The target is a DUF306 domain-containing protein from Corynebacterium.

Target sequence: MRTPVRGTGVVTVLVTSALLLTACGDDDRAPADVTDIRWQVTAVGDASFAAAAQARTWLALGANSFTGSSGCVQFTGTLDWSGSGDSATVTFSDIATRTDGSCIPGDEFNAGQITDLLDDGPLRWTYNDANTLRHLRLWVDGDPSNGISFAG

Starting minibinder: SEEEFFKMLEELEKRLEKEYGYEIELEYEDNYFIMRPKNDKGYREQYAINGSMEELSDYDFLYLIAKDFIERFEEYLEEQEQ

Structure prediction before any mutation:
Amino acid sequence: MRTPVRGTGVVTVLVTSALLLTACGDDDRAPADVTDIRWQVTAVGDASFAAAAQARTWLALGANSFTGSSGCVQFTGTLDWSGSGDSATVTFSDIATRTDGSCIPGDEFNAGQITDLLDDGPLRWTYNDANTLRHLRLWVDGDPSNGISFAG
Amino acid sequence: SEEEFFKMLEELEKRLEKEYGYEIELEYEDNYFIMRPKNDKGYREQYAINGSMEELSDYDFLYLIAKDFIERFEEYLEEQEQ
Repeated sequence: MRTPVRGTGVVTVLVTSALLLTACGDDDRAPADVTDIRWQVTAVGDASFAAAAQARTWLALGANSFTGSSGCVQFTGTLDWSGSGDSATVTFSDIATRTDGSCIPGDEFNAGQITDLLDDGPLRWTYNDANTLRHLRLWVDGDPSNGISFAG
Repeated sequence: SEEEFFKMLEELEKRLEKEYGYEIELEYEDNYFIMRPKNDKGYREQYAINGSMEELSDYDFLYLIAKDFIERFEEYLEEQEQ
């Protein structure tokens, strides 16, 4: 009996769980460890951000939306996680910015660097959970040096 | 020196804990300055800056960074309790 638990037990629920879990493909779009973390931006493009810029920049990535900041500049927008494995991508859209309070030098320039990268269409991504710290990198498909790196 | 850097982190850690009233762990590893506030609700947050010891060897600079991180941590806590 593939009705589960035949010995003396409960059975019928497994049909639902086994076949309904064929939607498990949706669970591979964005790993749970990537979402609901405030990711510190450490680099955009070829170079690391200066420490002061890293302290002022972050993104939080959800299943369908994101928020973030570059000092006085706040970001919001839409996420679409697609594919799996080697074809996994994330696409940012409807990116909106709002300036809140007074900016210091760099806030707006860094905001532009970040949002221009995010707005480049589908991005490949990797996640690595090192012993002490988690790392995330997104990059333009076919252009690995054109990316954004995070720690969290 | 590396020993002076870690002594600075220890002193900063004590100052922050006294100022905010809960444990705040500071660590440096693999070119990252890391702050882990420890609360008794089990929430796990950490904040990090990539940089060399030479670039980050400034007590007042790290203190200001840590305060910004703590402010974000306290906002996060308020969001979790909503």

All structures and binding outcomes here come from computational prediction, and none has been measured in an experiment.

## Step 1

How do Glu45Arg, in a binder loop, and Ala48Pro, in its third strand, affect binding?

Prediction: They improve it, and both are carried forward. Ala48 packed against target Leu133, whereas Pro48 also reaches Gln40, Ala151 and Gly152. Arg45 only grazes target Asp36. The binder shifts, and its Glu79 loses a salt bridge to target Arg38. The proline ring's broader packing is a plausible cause of the gain, but neither mutation is tested alone.

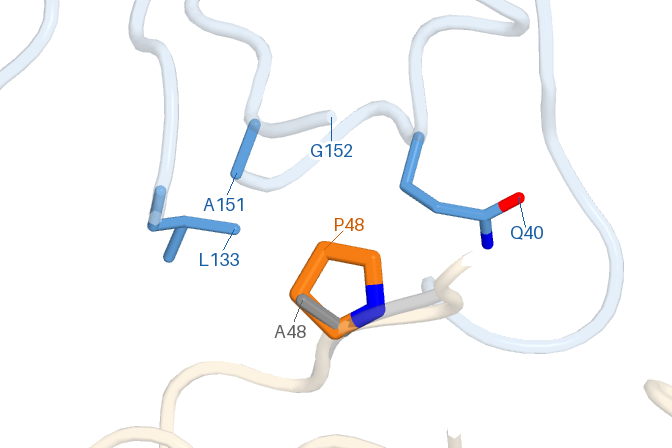
Ala48Pro near target Gln40, Leu133, Ala151 and Gly152, with the old side chain gray, the new one orange and target residues blue. In every panel, a dashed line is a polar contact in that particular model; the discussion ignores those that don't recur across predictions.

## Step 2

What follows from Gln46Ala, in the loop before the binder's third strand?

Prediction: A large loss, so Gln46 stays. The glutamine hydrogen-bonds to the backbone of target Thr132 and Gly152 and rests against Gly152. With alanine, the binder cannot be placed reliably. A methyl group can make no such bonds, which suggests that this amide anchors the loop.

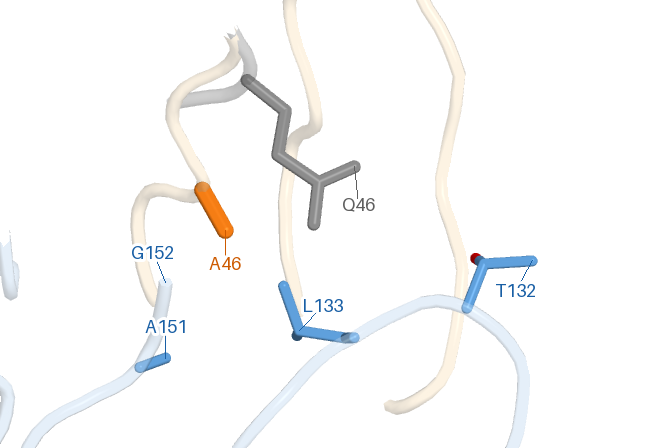
Gln46Ala overlaid on the earlier design's pose, beside target Thr132, Leu133, Ala151 and Gly152.

## Step 3

What does Asp68Asn do in the binder's third helix?

Prediction: It greatly weakens binding and is discarded. Asp68 only brushes target Ala55, yet the asparagine variant has no dependable pose. So light a contact does not explain the result. Because the two side chains are similar in shape, the negative charge may be what matters.

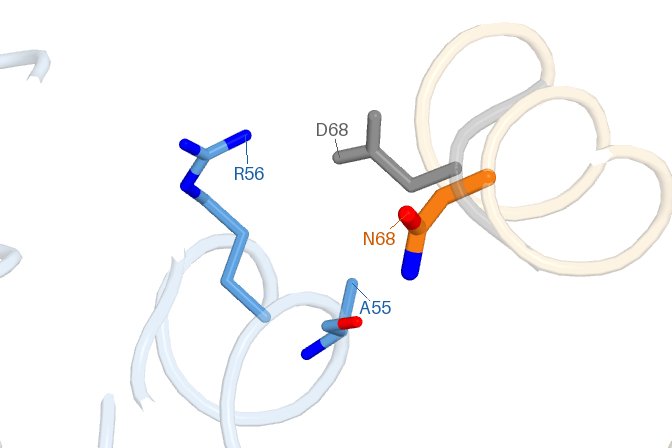
Asp68Asn overlaid on the earlier design's pose, near target Ala55 and Arg56.

## Step 4

How does the binder fare with Leu56Val in its second helix?

Prediction: It binds far more weakly, and leucine is retained. Leu56 makes only glancing contact with target Ala51, and the valine variant's placement is uncertain. Valine is shorter and less suited to helices, so the cost may lie in the binder's own fold.

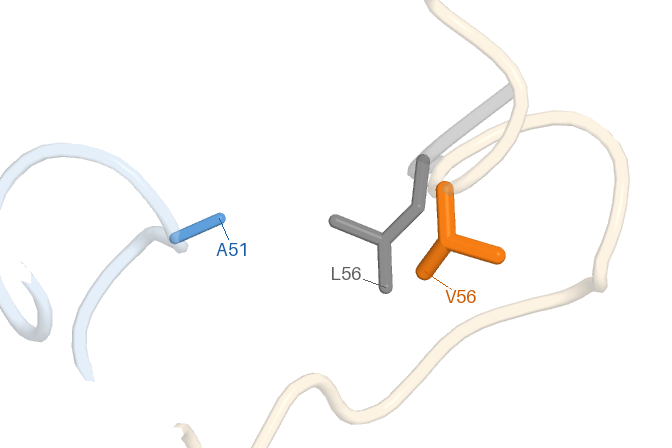
Leu56Val overlaid on the earlier design's pose, next to target Ala51.

## Step 5

What is the effect of Arg72Asn, in the binder's third helix?

Prediction: Binding strengthens, making this the best design so far. Arg72 held its positive charge close to target Arg38. The neutral Asn72 instead hydrogen-bonds to that arginine and packs against it, apparently turning repulsion into attraction. The pose adjusts, with binder Tyr47 settling against target Arg38 and binder Phe69 against target Gln40.

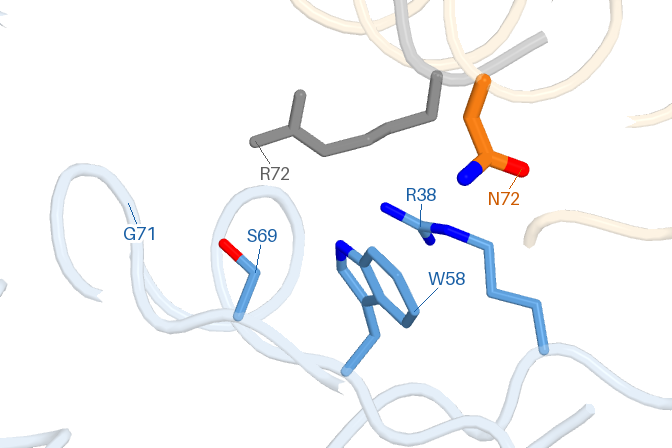
Arg72Asn among target Arg38, Trp58, Ser69 and Gly71.

## Step 6

What happens with Asn50Tyr in the binder's third strand, plus Tyr59Lys and Leu62Ala in its third helix?

Prediction: Binding is severely impaired, and the set is dropped. Position 50 keeps its backbone hydrogen bond to target Gln54, while positions 59 and 62 have no lasting target contact before or after. Binder Tyr47 loses its packing on target Arg38. Replacing two bulky helix residues could loosen the binder's core, though the three effects cannot be separated.

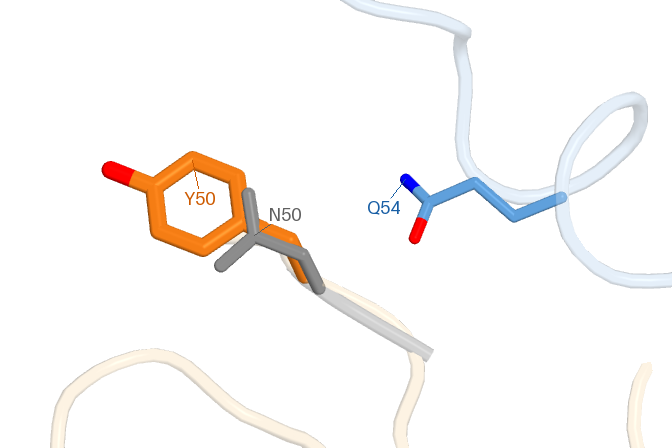
Asn50Tyr beside target Gln54.

## Step 7

How does Tyr47Met, in the binder's third strand, change binding?

Prediction: It stays about the same, and Tyr47 remains. The tyrosine lay against target Arg38, while methionine just skims Gln40. Binder Phe69 and Asn72 also lose packing, and binder Arg44 approaches the like-charged target Arg134. These changes do not account for the even result, but the aromatic ring appears dispensable.

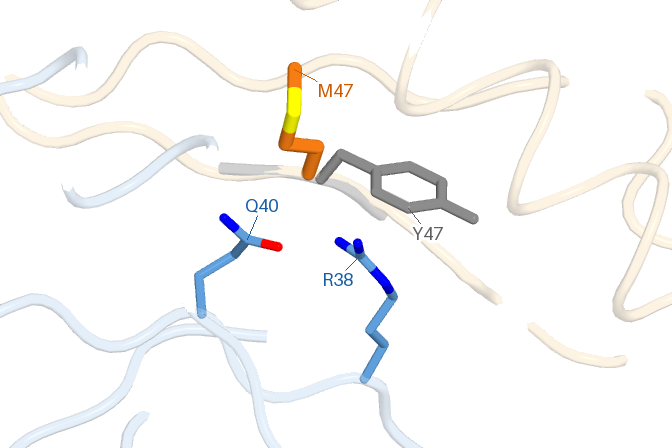
Tyr47Met near target Arg38 and Gln40.

## Step 8

What comes of Arg45Glu in the binder's loop together with Pro48His in its third strand?

Prediction: A large loss, and neither is adopted. Arg45 lightly touched target Asp36, Ile37 and Arg38, and Pro48 fitted against target Gln40, Leu133, Ala151 and Gly152. The variant finds no reliable pose. Since the starting design formed an interface with Glu45, the bulkier, polar histidine is the likelier cause, although it is not isolated.

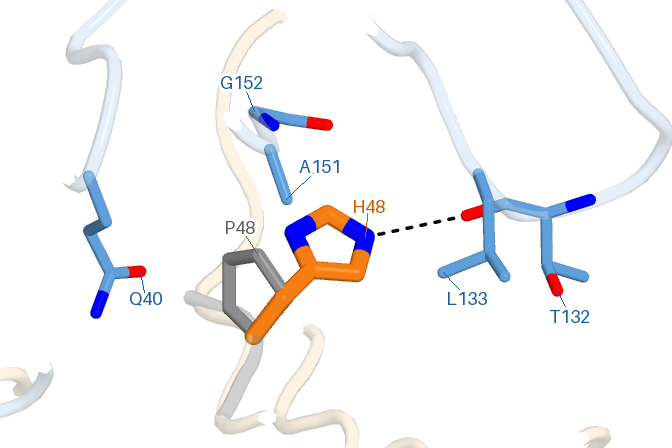
Pro48His with target Gln40, Thr132, Leu133, Ala151 and Gly152.

## Step 9

How do Tyr32Glu, in the binder's second strand, and Tyr47Arg and Pro48Ser, in its third, affect binding?

Prediction: They weaken it and are set aside. Tyr32 packed against target Leu133, His135 and Ala151, whereas Glu32 packs only on Leu133 and hydrogen-bonds to His135. Ser48 keeps just Ala151 from the proline's partners. Arg47 packs on target Arg38 and Gln40 but brings like charges together.

The pose shifts, gaining some contacts while binder Ile34, Ile65 and Phe69 lose packing. Thinner coverage of the hydrophobic patch and charge repulsion may both contribute.

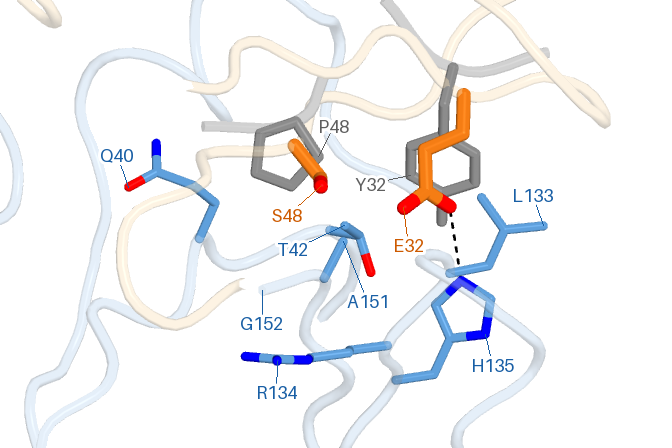
Tyr32Glu and Pro48Ser with target Gln40, Thr42, Leu133, Arg134, His135, Ala151 and Gly152.

## Step 10

What does Asp40Pro do in a binder loop?

Prediction: It sharply impairs binding, so Asp40 is kept. Neither residue has a persistent contact with the target, though binder Asn72 stops packing on target Arg38. Proline restricts the backbone and may distort this loop, an effect the contacts cannot confirm.

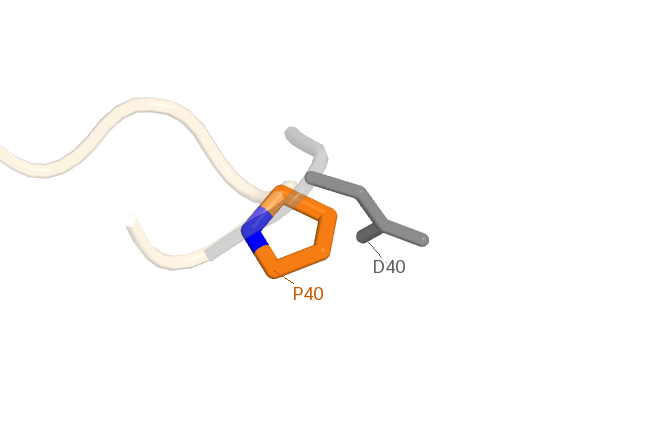
Asp40Pro with the old binder overlaid on the new pose, and no target residue near enough to draw.

## Step 11

How does the binder fare with Asn50Tyr in its third strand, Gly51Ala in the following loop and Phe61Ser in its third helix?

Prediction: It binds more tightly and becomes the best design so far. Tyr50 preserves the backbone hydrogen bond to target Gln54 and adds packing on Thr42. The binder's new Ala51 grazes the target's Ala51. Ser61 gives up the phenylalanine's contacts with target Ala51 and Ala52, but binder Ile65 now packs on target Ala51.

Binder Tyr32 and Arg36 gain hydrogen bonds to target His135 and Thr132 respectively, while Pro48 slips off target Gly152. No single mutation can take the credit. Asn50Tyr also appeared in step 6, so its companions or their combination with it probably caused that loss.

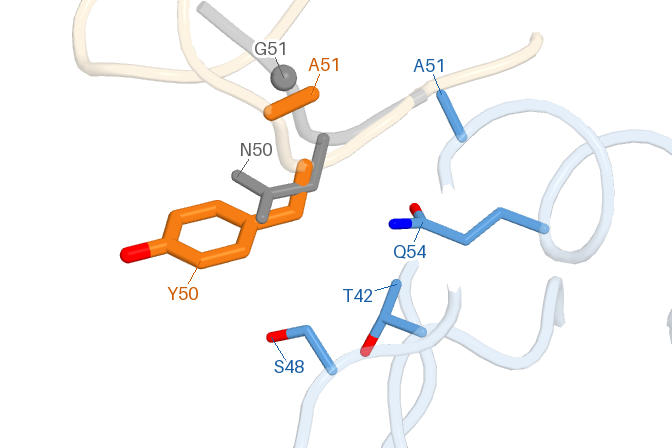
Asn50Tyr and Gly51Ala near target Thr42, Ser48, Ala51 and Gln54.

## Step 12

What follows from Tyr43Lys in a binder loop and Glu75Asp in its third helix?

Prediction: A large loss, and both are discarded. Neither position holds a target contact before or after, so the effect seems indirect. Binder Pro48 loses a backbone hydrogen bond to target Gln40, and binder Tyr47 and Ile49 come off target Arg38 and Ala55. Binder Arg44 nears the like-charged target Arg134. Added packing on target Gly152 apparently does not compensate.

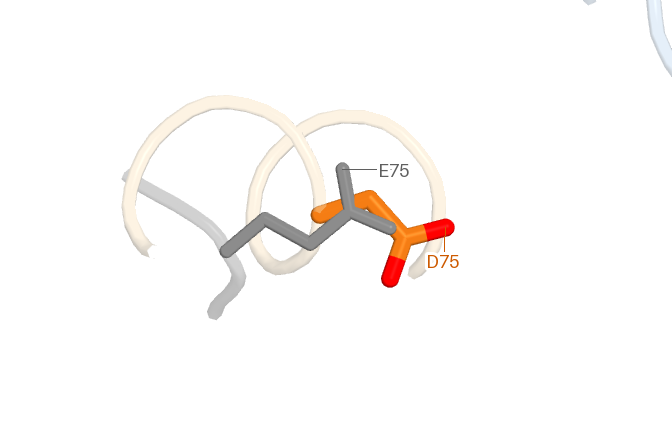
Glu75Asp, with no target residue close enough to show.

## Step 13

What happens with Asp30Asn in a binder loop and Met35Ile in its second strand?

Prediction: Binding weakens greatly, and the pair is not retained. Asp30 brushed target Asn131, a touch that Asn30 lacks, and position 35 stays clear of the target. Binder Pro48 regains target Gly152 but loses its backbone bond to Gln40, and binder Ile49 leaves target Ala55. The third strand seems less well seated, though this step cannot tell which mutation is responsible.

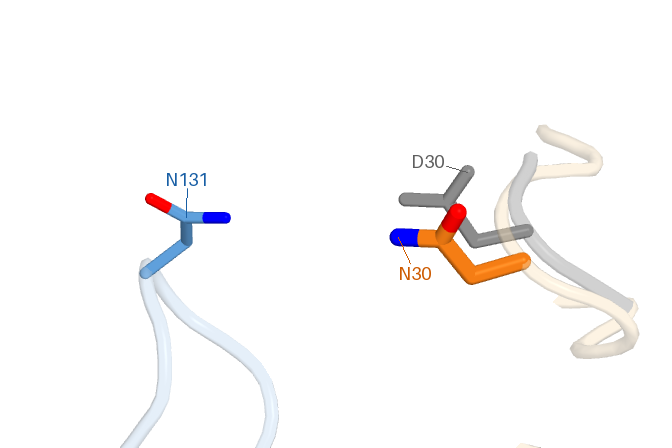
Asp30Asn next to target Asn131.

## Step 14

What is the effect of Ala66Ile, Asp68Gly and Phe69Ile, all in the binder's third helix?

Prediction: They impair binding and are left behind. In the best design so far, Asp68 forms a salt bridge with target Arg56 and Phe69 packs against target Gln40 and Ala55. Gly68 and Ile69 merely skim Ala55, and position 66 makes no steady contact either way.

Binder Glu75 and Glu79 gain salt bridges to target Arg38, but binder Tyr47 and Ile65 lose packing. Together with step 3, this is consistent with a preference for negative charge at position 68, although losing the aromatic ring could matter too.

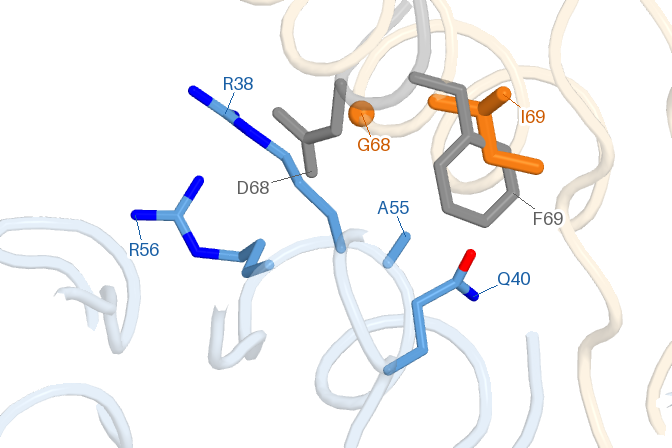
Phe69Ile and Asp68Gly with target Arg38, Gln40, Ala55 and Arg56.

## Step 15

How does Ile34Met, in the binder's second strand, change binding?

Prediction: The variant binds much more weakly, so Ile34 stays. Isoleucine packs against target Leu133, which methionine hardly reaches. Binder Arg36 loses its hydrogen bond to target Thr132 and binder Phe69 comes off target Gln40 and Ala55, while binder Phe73 picks up target Arg38. A branched, strand-favoring side chain probably fits here better than a flexible one.

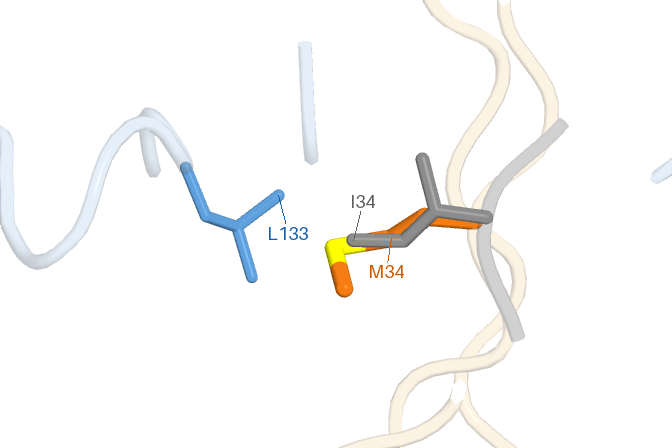
Ile34Met beside target Leu133.

## Step 16

What does Glu23Thr do in the binder's first strand?

Prediction: It brings a large loss and is dropped. Neither side chain engages the target. Elsewhere, binder Asn72 lets go of target Arg38 and binder Ile65 of target Ala55, while binder Pro48 and Tyr76 gain packing on target Gly152 and Trp58. The contacts do not reveal why this mutation has such reach.

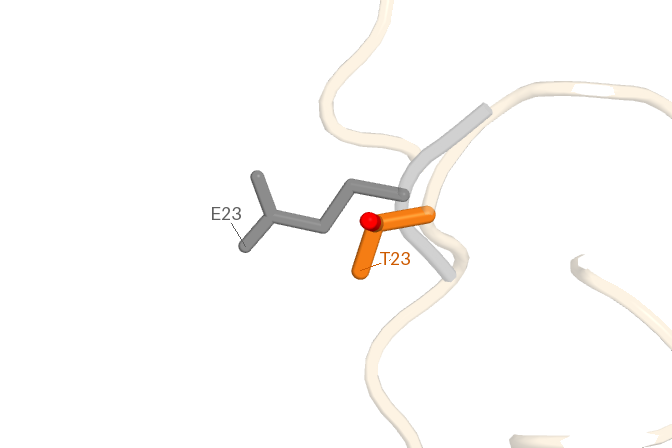
Glu23Thr, with no target residue within drawing range.

## Step 17

What comes of Tyr47Asp and Ile49Asn, both in the binder's third strand?

Prediction: They greatly weaken binding, and neither is kept. Asp47 trades the tyrosine's packing on target Arg38 for a salt bridge, and packs on target Gln40. Ile49 covered target Ala51, Gln54 and Ala55, but Asn49 retains only Gln54. Binder Tyr50, Ile65 and Phe69 also lose packing, despite some new contacts elsewhere.

Position 47 tolerated methionine in step 7, so a polar residue facing the two target alanines is the likelier problem. Aspartate may still share the blame.

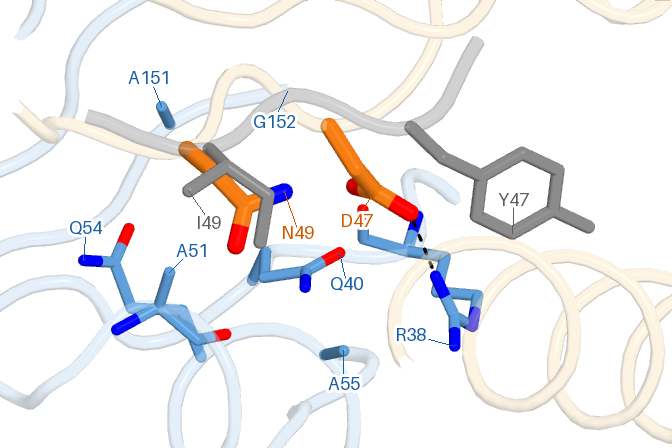
Ile49Asn and Tyr47Asp with target Arg38, Gln40, Ala51, Gln54, Ala55, Ala151 and Gly152.

## Step 18

How does the binder fare with Met35Ile alone, in its second strand?

Prediction: Binding is heavily impaired, and Met35 remains. Neither residue steadily touches the target, yet binder Tyr32 and Arg36 lose their hydrogen bonds to target His135 and Thr132. As in step 13, binder Ile49 leaves target Ala55 and Pro48 regains target Gly152. This mutation could by itself account for that earlier loss, perhaps by disturbing the binder's internal packing.

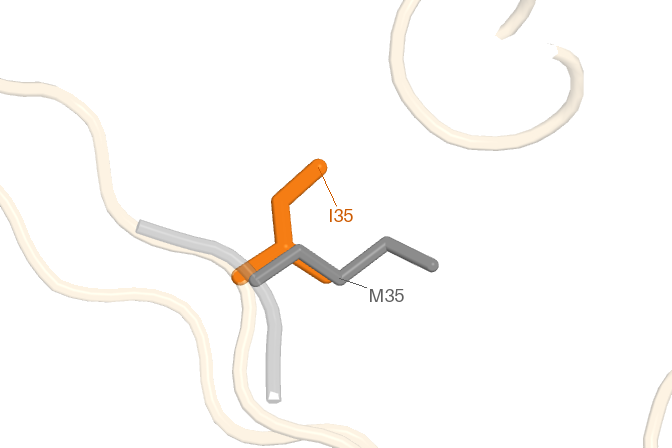
Met35Ile, with no target residue near enough to appear.

## The final design

The best design overall comes from step 11 and carries Glu45Arg, Ala48Pro, Asn50Tyr, Gly51Ala, Phe61Ser and Arg72Asn. It is predicted to bind far more tightly than the starting design, through a confidently modelled interface.

Final sequence: SEEEFFKMLEELEKRLEKEYGYEIELEYEDNYFIMRPKNDKGYRRQYPIYASMEELSDYDSLYLIAKDFIENFEEYLEEQEQ

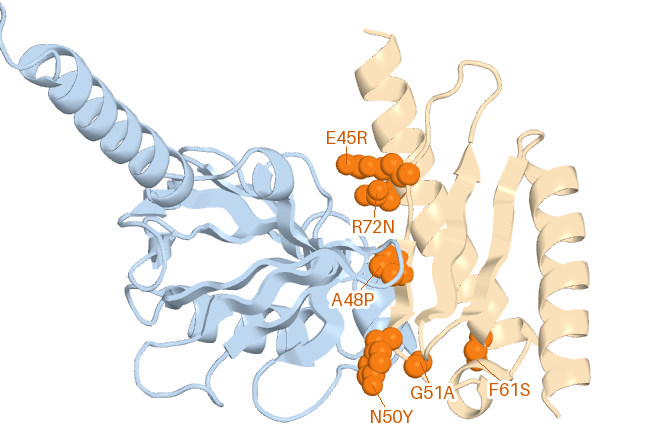
The whole final complex, with the target pale blue, the binder pale orange and side chains that differ from the start as orange spheres.

## What this target wants

The predictions favor close hydrophobic packing on two target patches. Around target Leu133 and Ala151, the binder supplies an aromatic Tyr32, a branched Ile34 and a compact Pro48. Along the target helix bearing Ala51 and Ala55, it supplies Ile49, Ile65 and Phe69, with Tyr50 on nearby target Thr42.

They also favor well-placed polar groups. Binder Gln46 bonds to the backbone of target Thr132 and Gly152, binder Tyr32 and Arg36 to target His135 and Thr132, and the binder backbone at positions 48 and 50 to target Gln40 and Gln54. Target Arg56 suits an acidic residue at binder position 68, and target Arg38 suits a neutral hydrogen-bonding partner at position 72. Position 47 has some latitude.

The predictions argue against placing positive charge beside target Arg38, removing the amide at binder position 46, or putting polar side chains at positions 48 and 49. They also favor preserving binder Glu23, Met35, Asp40 and Leu56, where single mutations bring large predicted losses despite little or no contact with the target.